Q: The target is a DUF4258 domain-containing protein from Micrococcales, and the sequence shown may be just one domain of it. The binder is a 77-residue minibinder.
Target sequence: MPIEWTTSAGKHKVPREDVLYAIANATGSEELQGHPGETTTVYVGHPHGQTDRYIEVIVAVRPPATLTIFHAMPLTDLYRHLI
Starting binder sequence: GPSPFEIFKEQMKAAMEENGIPPEDAEDLIDVLEDTREYFASTGDDSDDEEEIVARLRPNFLRILRILLRARARRRA

Here is the predicted structure of the unmutated complex.
């Protein structure tokens, strides 16, 4: 599945490998209301092993095969409920 | 005059200020709101205008505001 990254996904300087790790190993997630025809999900997880830090990542999946990451940063109070 | 997105953004800022949401939380909400708006604007296949983009944003970000208000109430302890 192709992974696309918006410019805004890099705005807070979270390395792409940390973003992917958090998605793959999320402690919590929830579906957000998003663009029609897509599924939009926020993931909360650790950026790598051996840390107690969390990051938040928002991903849109557009059928048949596009995944776009458009927000990634250290965990905020917006999504702390997903730890 | 100001765009529909700028109006919505100012409405969210005002609501957060009126309800005592800490400025850092308000900045974080605006940050993700801008990221989401940018993505929706870039993926509009039917040339959606800004009113329609804001209509897509509004329910999700009002829900986030409610989450922040609930979290603030819990932190009263």
């Amino acid at each position: 599945m192709p992974i696309e990254w918006t410019t805004s996904a890099g705005k807070h300087k979270v390395p792409r490998e940390d973003v992917l790790y958090a998605i793959a190993n999320a402690t919590g997630s929830e579906e957000l209301q998003g663009h029609p025809g897509e599924t939009t999900t926020v993931y909360v997880g650790h950026p790598h092993g051996q840390t107690d830090r969390y990051i938040e990542v928002i991903v849109a999946v557009r059928p048949p095969a596009t995944l776009t990451i458009f927000h990634a940063m250290p965990l905020t109070d917006l999504y702390r409920h997903l730890i | 005059g100001p765009s529909p997105f700028e109006i919505f953004k100012e409405q969210m800022k005002a609501a957060m200020e009126e309800n005592g949401i800490p400025p850092e939380d308000a900045e974080d909400l605006i940050d993700v709101l801008e990221d989401t708006r940018e993505y929706f604007a870039s993926t509009g296949d039917d040339s959606d205008d800004e009113e329609e983009i804001v209509a897509r944003l509004r329910p999700n970000f009002l829900r986030i505001l409610r989450i922040l208000l609930r979290a603030r109430a819990r932190r009263r302890a």
How does this design sit on the target?

A: Mostly through its second helix, with the third alongside. On helix 2, the binder's Asp31 and Asp35 form salt bridges with the target's Lys11, Tyr39 packs among Glu38, Ala60, Thr68 and Phe70, and Phe40 lies on Gly34 and His35. On helix 3, Arg63 pairs with the target's Glu30, while Ile64 and Leu68 cover Leu78. Everything here is computed, not measured: the structures are models, and each binding effect is inferred from them and from how confidently the interface is predicted.

Q: This start is the first template. Leu29, on helix 2, packs on the target's Leu78. Does L29E weaken the interaction between the binder and the target?

A: Yes, the prediction is a much weaker interaction, so the template stays as it is. Glu29 still packs on Leu78, so contact itself isn't lost. The likely trouble is a charged side chain set against a greasy one.

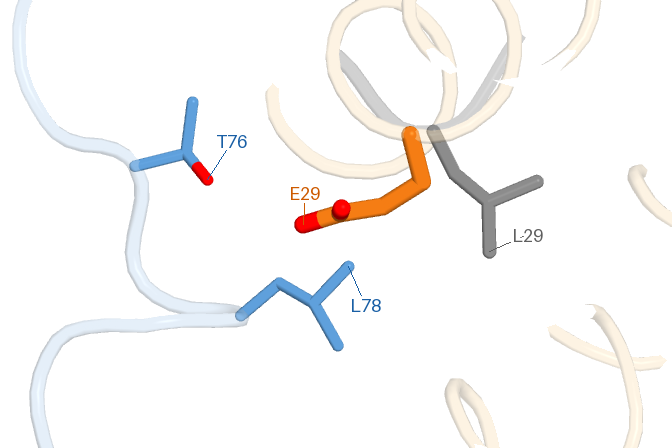
L29E in close-up, with the old side chain in gray, the new one in orange and the target's Thr76 and Leu78 in blue. In every panel, a dashed line is a polar contact in that particular model; the text counts only contacts that most of the models share.

Q: Next, three swaps together: D28M and Y39S on helix 2, and R56Q on helix 3. How does this design bind compared with the template?

A: Far more weakly, by prediction, and it is not kept. In the template, Asp28 packs on the target's Thr76, Arg56 on His35 and Pro36, and Tyr39 fills its pocket and hydrogen-bonds to Glu38. The model of the new design is too uncertain to say what replaces those contacts. Serine is much smaller than tyrosine and has no ring, which may matter, but the three swaps can't be separated.

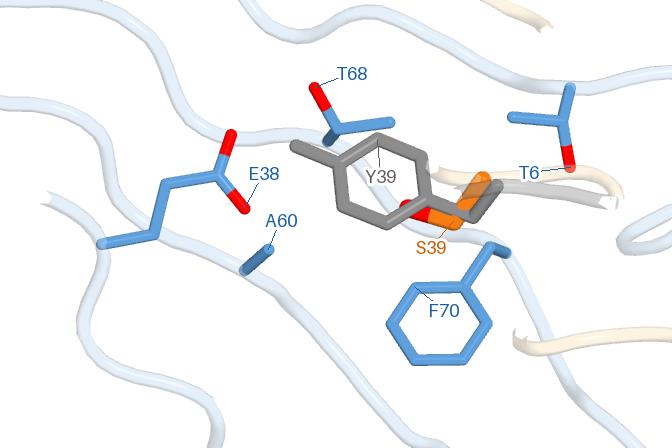
Y39S in close-up, with the target's Thr6, Glu38, Ala60, Thr68 and Phe70.

Q: Asp25, on helix 2, sits near the target's Asp77, and like charges repel. Would D25K make the binder better?

A: Probably not; it is predicted to be worse, and the template stands. That is a surprise, because Lys25 does form a salt bridge with Asp77 in the model. Elsewhere, the binder's Arg56 no longer packs on the target's Pro36, but the contacts don't really explain the result. A new salt bridge on paper is no guarantee of a better interface.

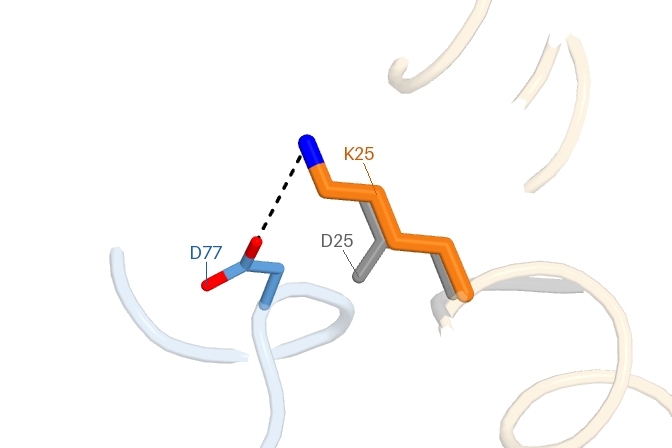
D25K in close-up, with the target's Asp77.

Q: Thr36, also on helix 2, packs on the target's Phe70. Does the T36M design lose affinity for the target?

A: No, it is predicted to gain affinity, and it becomes the new template. Met36 packs on the same Phe70. The probable reason is that methionine is longer and greasier than threonine, so it suits an aromatic neighbor better.

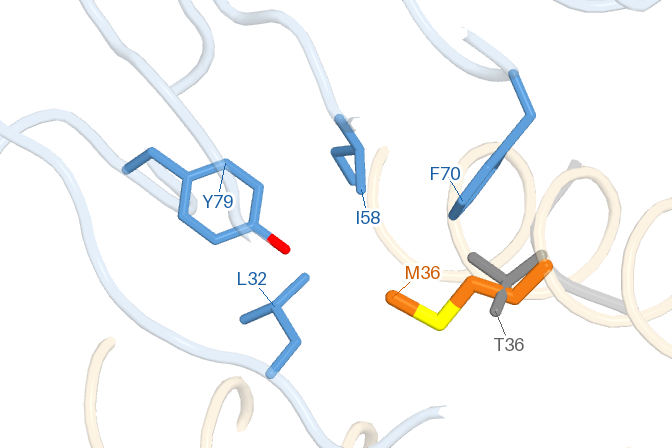
T36M in close-up, with the target's Leu32, Ile58, Phe70 and Tyr79.

Q: With Met36 in place, good or bad for binding: Y39I, F40N and R56N together?

A: Bad, and by a large predicted margin, so the Met36 template is kept. Ile39 still packs on the target's Thr68 and Phe70 but loses His35, Glu38 and Ala60, along with the hydrogen bond to Glu38. Asn40 only grazes His35, where Phe40 had packed on both Gly34 and His35. Asn56 makes only slight contacts. Losing two aromatic rings at once is a plausible cause, though no single swap can be blamed.

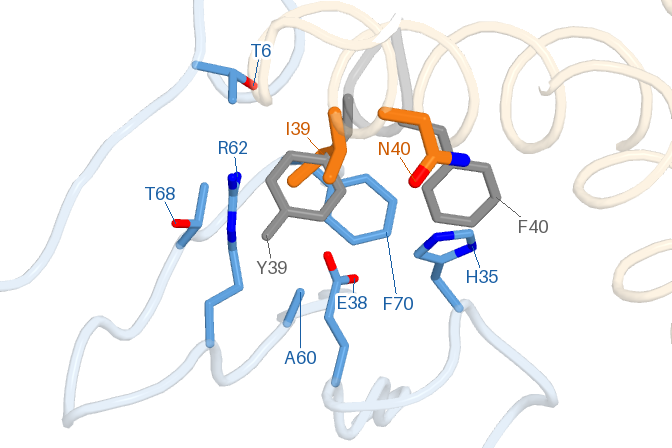
Y39I and F40N in close-up, with the target's Thr6, His35, Glu38, Ala60, Arg62, Thr68 and Phe70.

Q: Back to position 29, where leucine packs on the target's Leu78. Suppose L29A were present. Would this become a poorer binder?

A: No, a better one is expected, and L29A joins T36M in the template. Yet Ala29 has only marginal contact with Leu78, so the contacts don't explain the gain. What can be said is that leucine's bulk isn't needed here, and that a small neutral residue is predicted to do well where glutamate does badly.

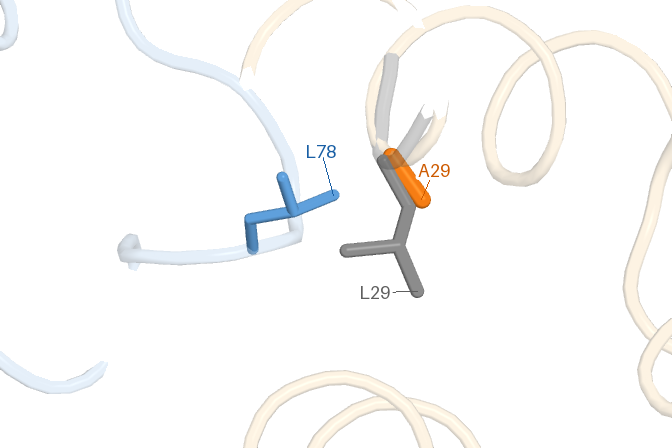
L29A in close-up, with the target's Leu78.

Q: Lys13 is on helix 1, with no lasting contact to the target. Does K13L weaken the interaction?

A: No, the interaction is predicted to be essentially unaffected, and the template doesn't change. Leu13 doesn't reach the target either. Two contacts elsewhere drop out of the model, Glu38's hydrogen bond to the target's Ser8 and Asn60's packing on Gln33, without a visible cost.

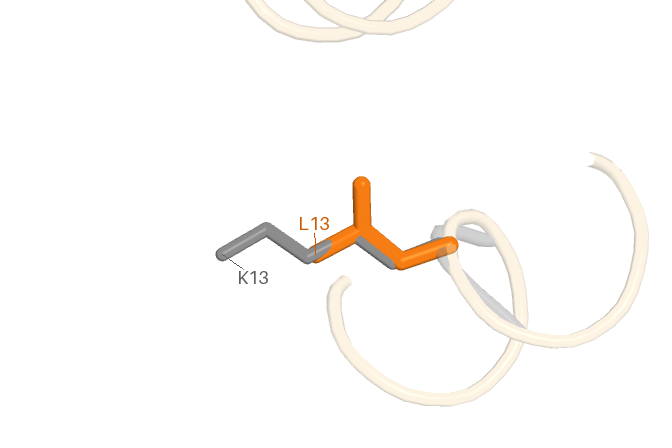
K13L in close-up, with no target residue near enough to be drawn.

Q: Asp31, on helix 2, has a salt bridge with the target's Lys11 and a hydrogen bond to His12. How does D31Q bind compared with the template?

A: More weakly, according to the prediction, so Asp31 stays. Gln31 packs on His12, but the salt bridge and the hydrogen bond are both gone. Glutamine is polar but uncharged, so it can't pair with lysine's positive charge, which is the likeliest reason. Glu38 and Arg56 also lose contacts, with Ser8 and Pro36.

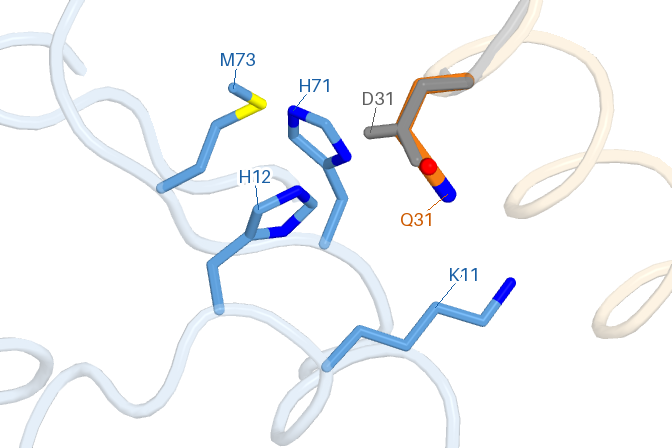
D31Q in close-up, with the target's Lys11, His12, His71 and Met73.

Q: Ala71, on helix 3, has no steady contact with the target. Would A71N make the binder better?

A: Probably not; it is predicted to be unchanged, and it isn't adopted. Asn71 does hydrogen-bond to the backbone of the target's Asp77. One extra polar contact seems to add little here.

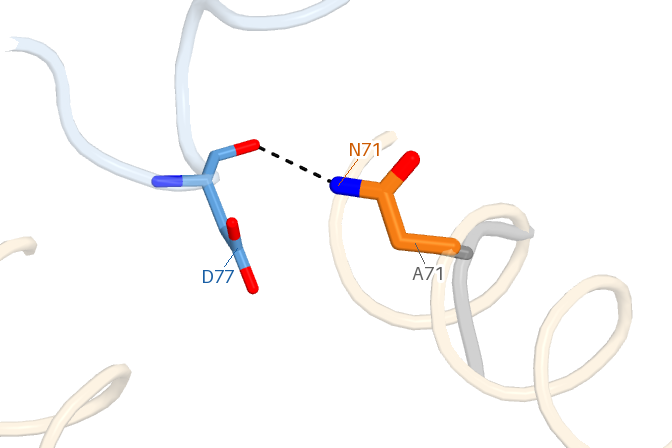
A71N in close-up, with the target's Asp77.

Q: Ile67, on helix 3, packs on the target's His81. Does the I67V design lose affinity?

A: No, affinity is predicted to be preserved, and the template keeps Ile67. Val67 packs on His81 just as isoleucine does, and the binder's Arg63 now also packs on the target's Glu30. The two side chains are similar in shape and greasiness, so a neutral result is reasonable.

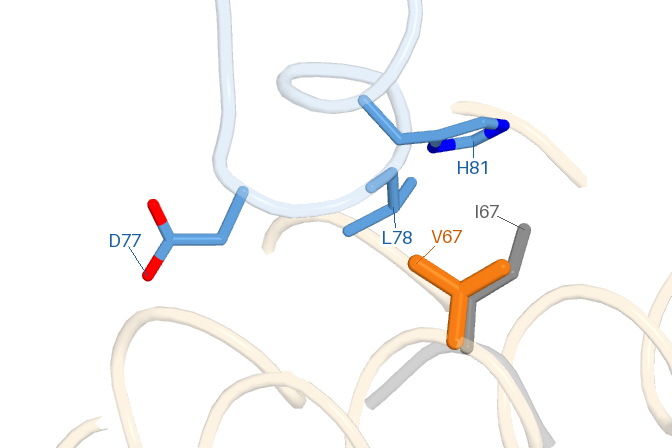
I67V in close-up, with the target's Asp77, Leu78 and His81.

Q: Asp48 lies in the loop between helices 2 and 3. Good or bad for binding: D48E?

A: Neither, by prediction, and the template is unchanged. Both aspartate and glutamate only skim the target's His35. The charge is the same, so little should change. Arg56 loses its packing on Pro36, again with no clear effect.

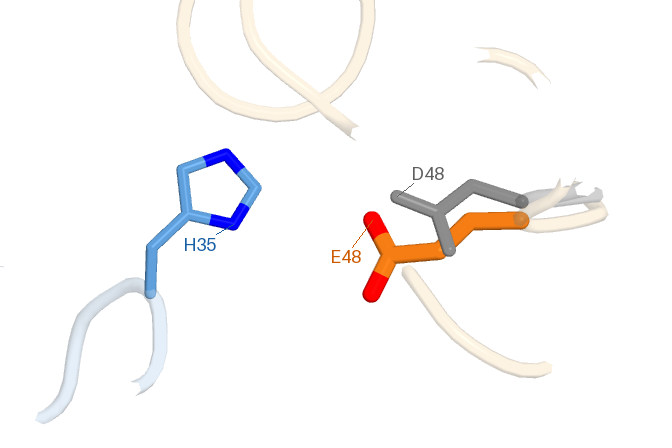
D48E in close-up, with the target's His35.

Q: Now three swaps together: G44A and D48E in the loop, and R56I on helix 3. Would this binder become a poorer one?

A: No, a better one is predicted, and all three enter the template. Ala44 and Glu48 touch His35 as slightly as the residues they replace. The visible change is at 56, where arginine packed on the target's Pro36 and isoleucine packs on Gly34 and His35. Asn60 loses its packing on Gln33. D48E was neutral alone on the previous template, but G44A and R56I haven't been separated, so the credit is shared.

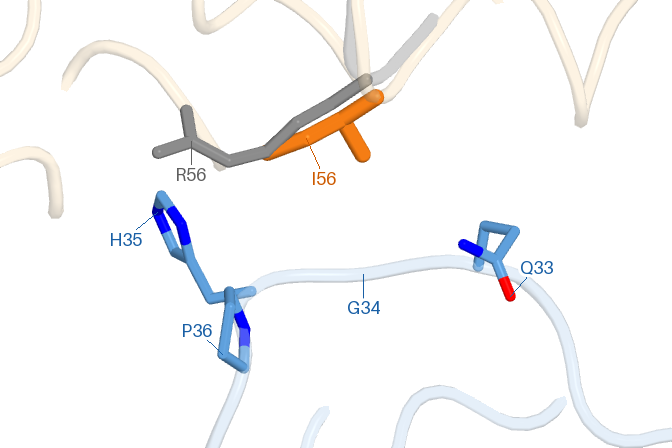
R56I in close-up, with the target's Gln33, Gly34, His35 and Pro36.

Q: From that template, do E18A on helix 1, with P23E and A71N on helices 2 and 3, weaken the interaction?

A: No, it is predicted to hold about level, and none of the three is kept. Positions 18 and 23 lack steady target contact before and after. Asn71 again hydrogen-bonds to Asp77's backbone. Asn60 regains its packing on Gln33 while Glu38 loses its hydrogen bond to Ser8, with no net change to show for it.

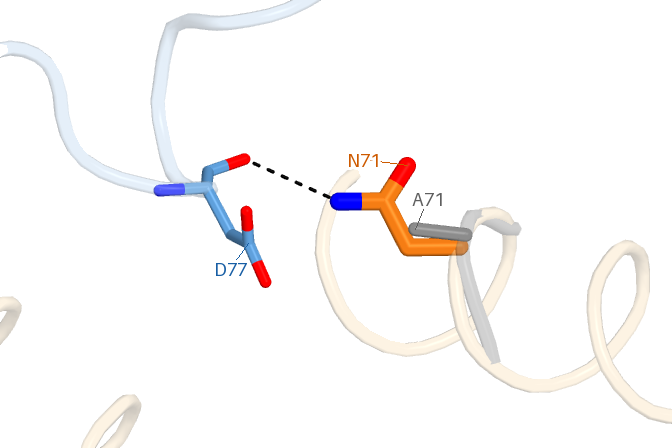
A71N in close-up, with the target's Asp77.

Q: The template has changed since I67V was tried alone. How does it bind now?

A: Just as the template does, by prediction, so Ile67 remains. Val67 still packs on the target's His81. Arg63 gains packing on Glu30 and a hydrogen bond to Glu31's backbone, but these bring no predicted benefit.

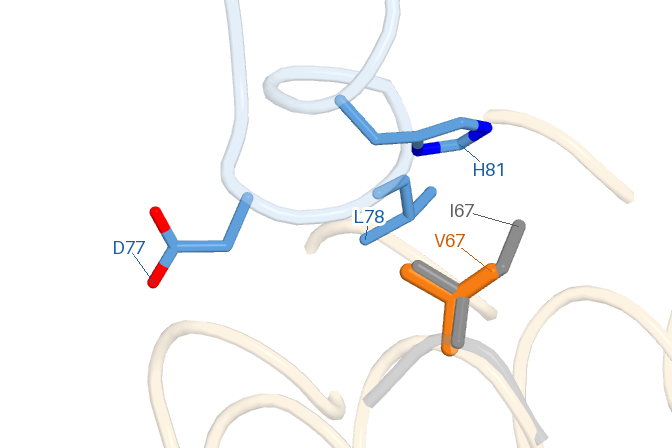
I67V on the newer template in close-up, with the target's Asp77, Leu78 and His81.

Q: Ile56 now packs on the target's Gly34 and His35. Would I56K make the binder better?

A: Probably not; it is predicted to be worse, and Ile56 stays. Lys56 packs on His35 but not Gly34, and the backbone hydrogen bond from Phe40 to His35 disappears. A charged, flexible side chain probably suits this patch less well than a compact greasy one.

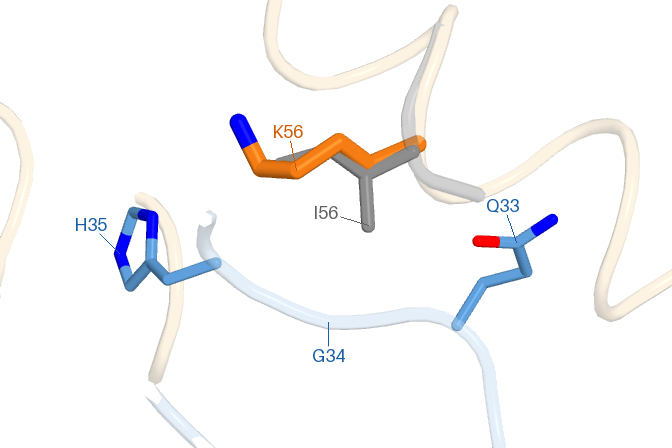
I56K in close-up, with the target's Gln33, Gly34 and His35.

Q: Does a design with S42A on helix 2, plus I67V and A71N on helix 3, lose affinity?

A: No, affinity is predicted to be preserved, and the template is left alone. Position 42 has no steady target contact with either residue. Val67 keeps His81, Asn71 finds Asp77's backbone, and Arg63 hydrogen-bonds to Glu31's backbone. Together these small changes still don't amount to a gain.

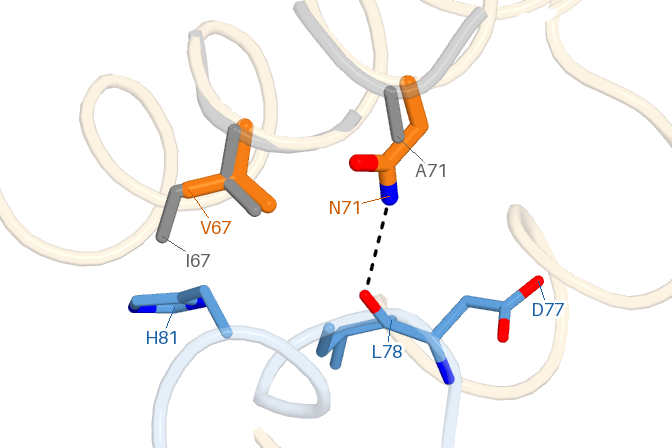
I67V and A71N in close-up, with the target's Asp77, Leu78 and His81.

Q: Good or bad for binding: M36V and Y39H on helix 2, with N60L on helix 3?

A: Bad, with a large predicted loss, and the template stands. Val36 still packs on the target's Phe70, and His39 keeps every contact listed for Tyr39, including the hydrogen bond to Glu38. Leu60 trades a hydrogen bond to Gln33's backbone for packing on Leu32. Nearby, Phe40 and Thr43 lose their hydrogen bonds to His35, and Asp28 its packing on Leu78. Those losses fit a weaker interface, but the swaps can't be told apart.

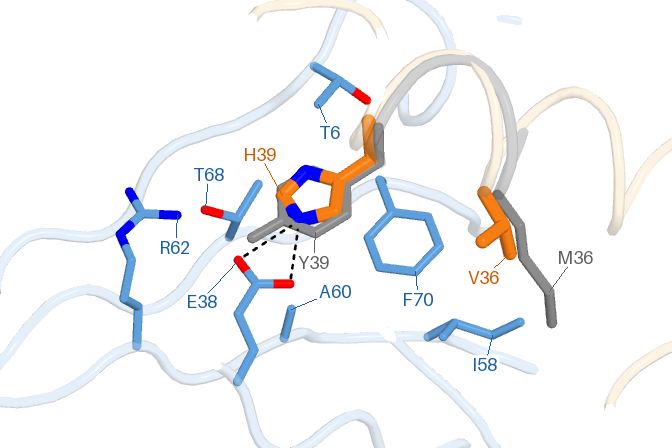
M36V and Y39H in close-up, with the target's Thr6, Glu38, Ile58, Ala60, Arg62, Thr68 and Phe70.

Q: So which design is best overall?

A: The template with L29A, T36M, G44A, D48E and R56I, which is predicted to bind far better than the start.
Best binder sequence: GPSPFEIFKEQMKAAMEENGIPPEDAEDAIDVLEDMREYFASTADDSEDEEEIVAILRPNFLRILRILLRARARRRA

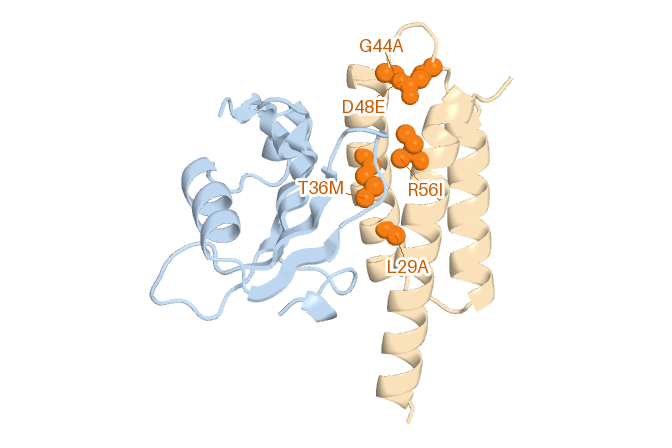
The whole complex, with the target in pale blue, the binder in pale orange and the side chains that differ from the start as orange spheres.

Q: What does this target want from a binder?

A: The predictions favor a helix that meets the target's Lys11 with acid. Asp31 is the tested case, and Asp35 makes the same pairing but was never changed. Keep Asp25 too, even though it faces Asp77, because lysine there looks worse.

Against Phe70, a long greasy side chain such as Met36 is favored over threonine. Keep the aromatics Tyr39 and Phe40 beside it: every design that altered them fared much worse, though always with other swaps present. Near Leu78, position 29 wants something small and neutral, not a charge. By Gly34 and His35, position 56 favors isoleucine over lysine, and probably over arginine, though that swap came with two others.

Position 67 accepts isoleucine or valine. Positions 13 and 71 tolerate change, and 18, 23 and 42 seem to as well, though they were changed only in groups. Avoid trading away charge pairs or aromatic packing, and don't count on an added hydrogen bond or salt bridge to improve binding by itself.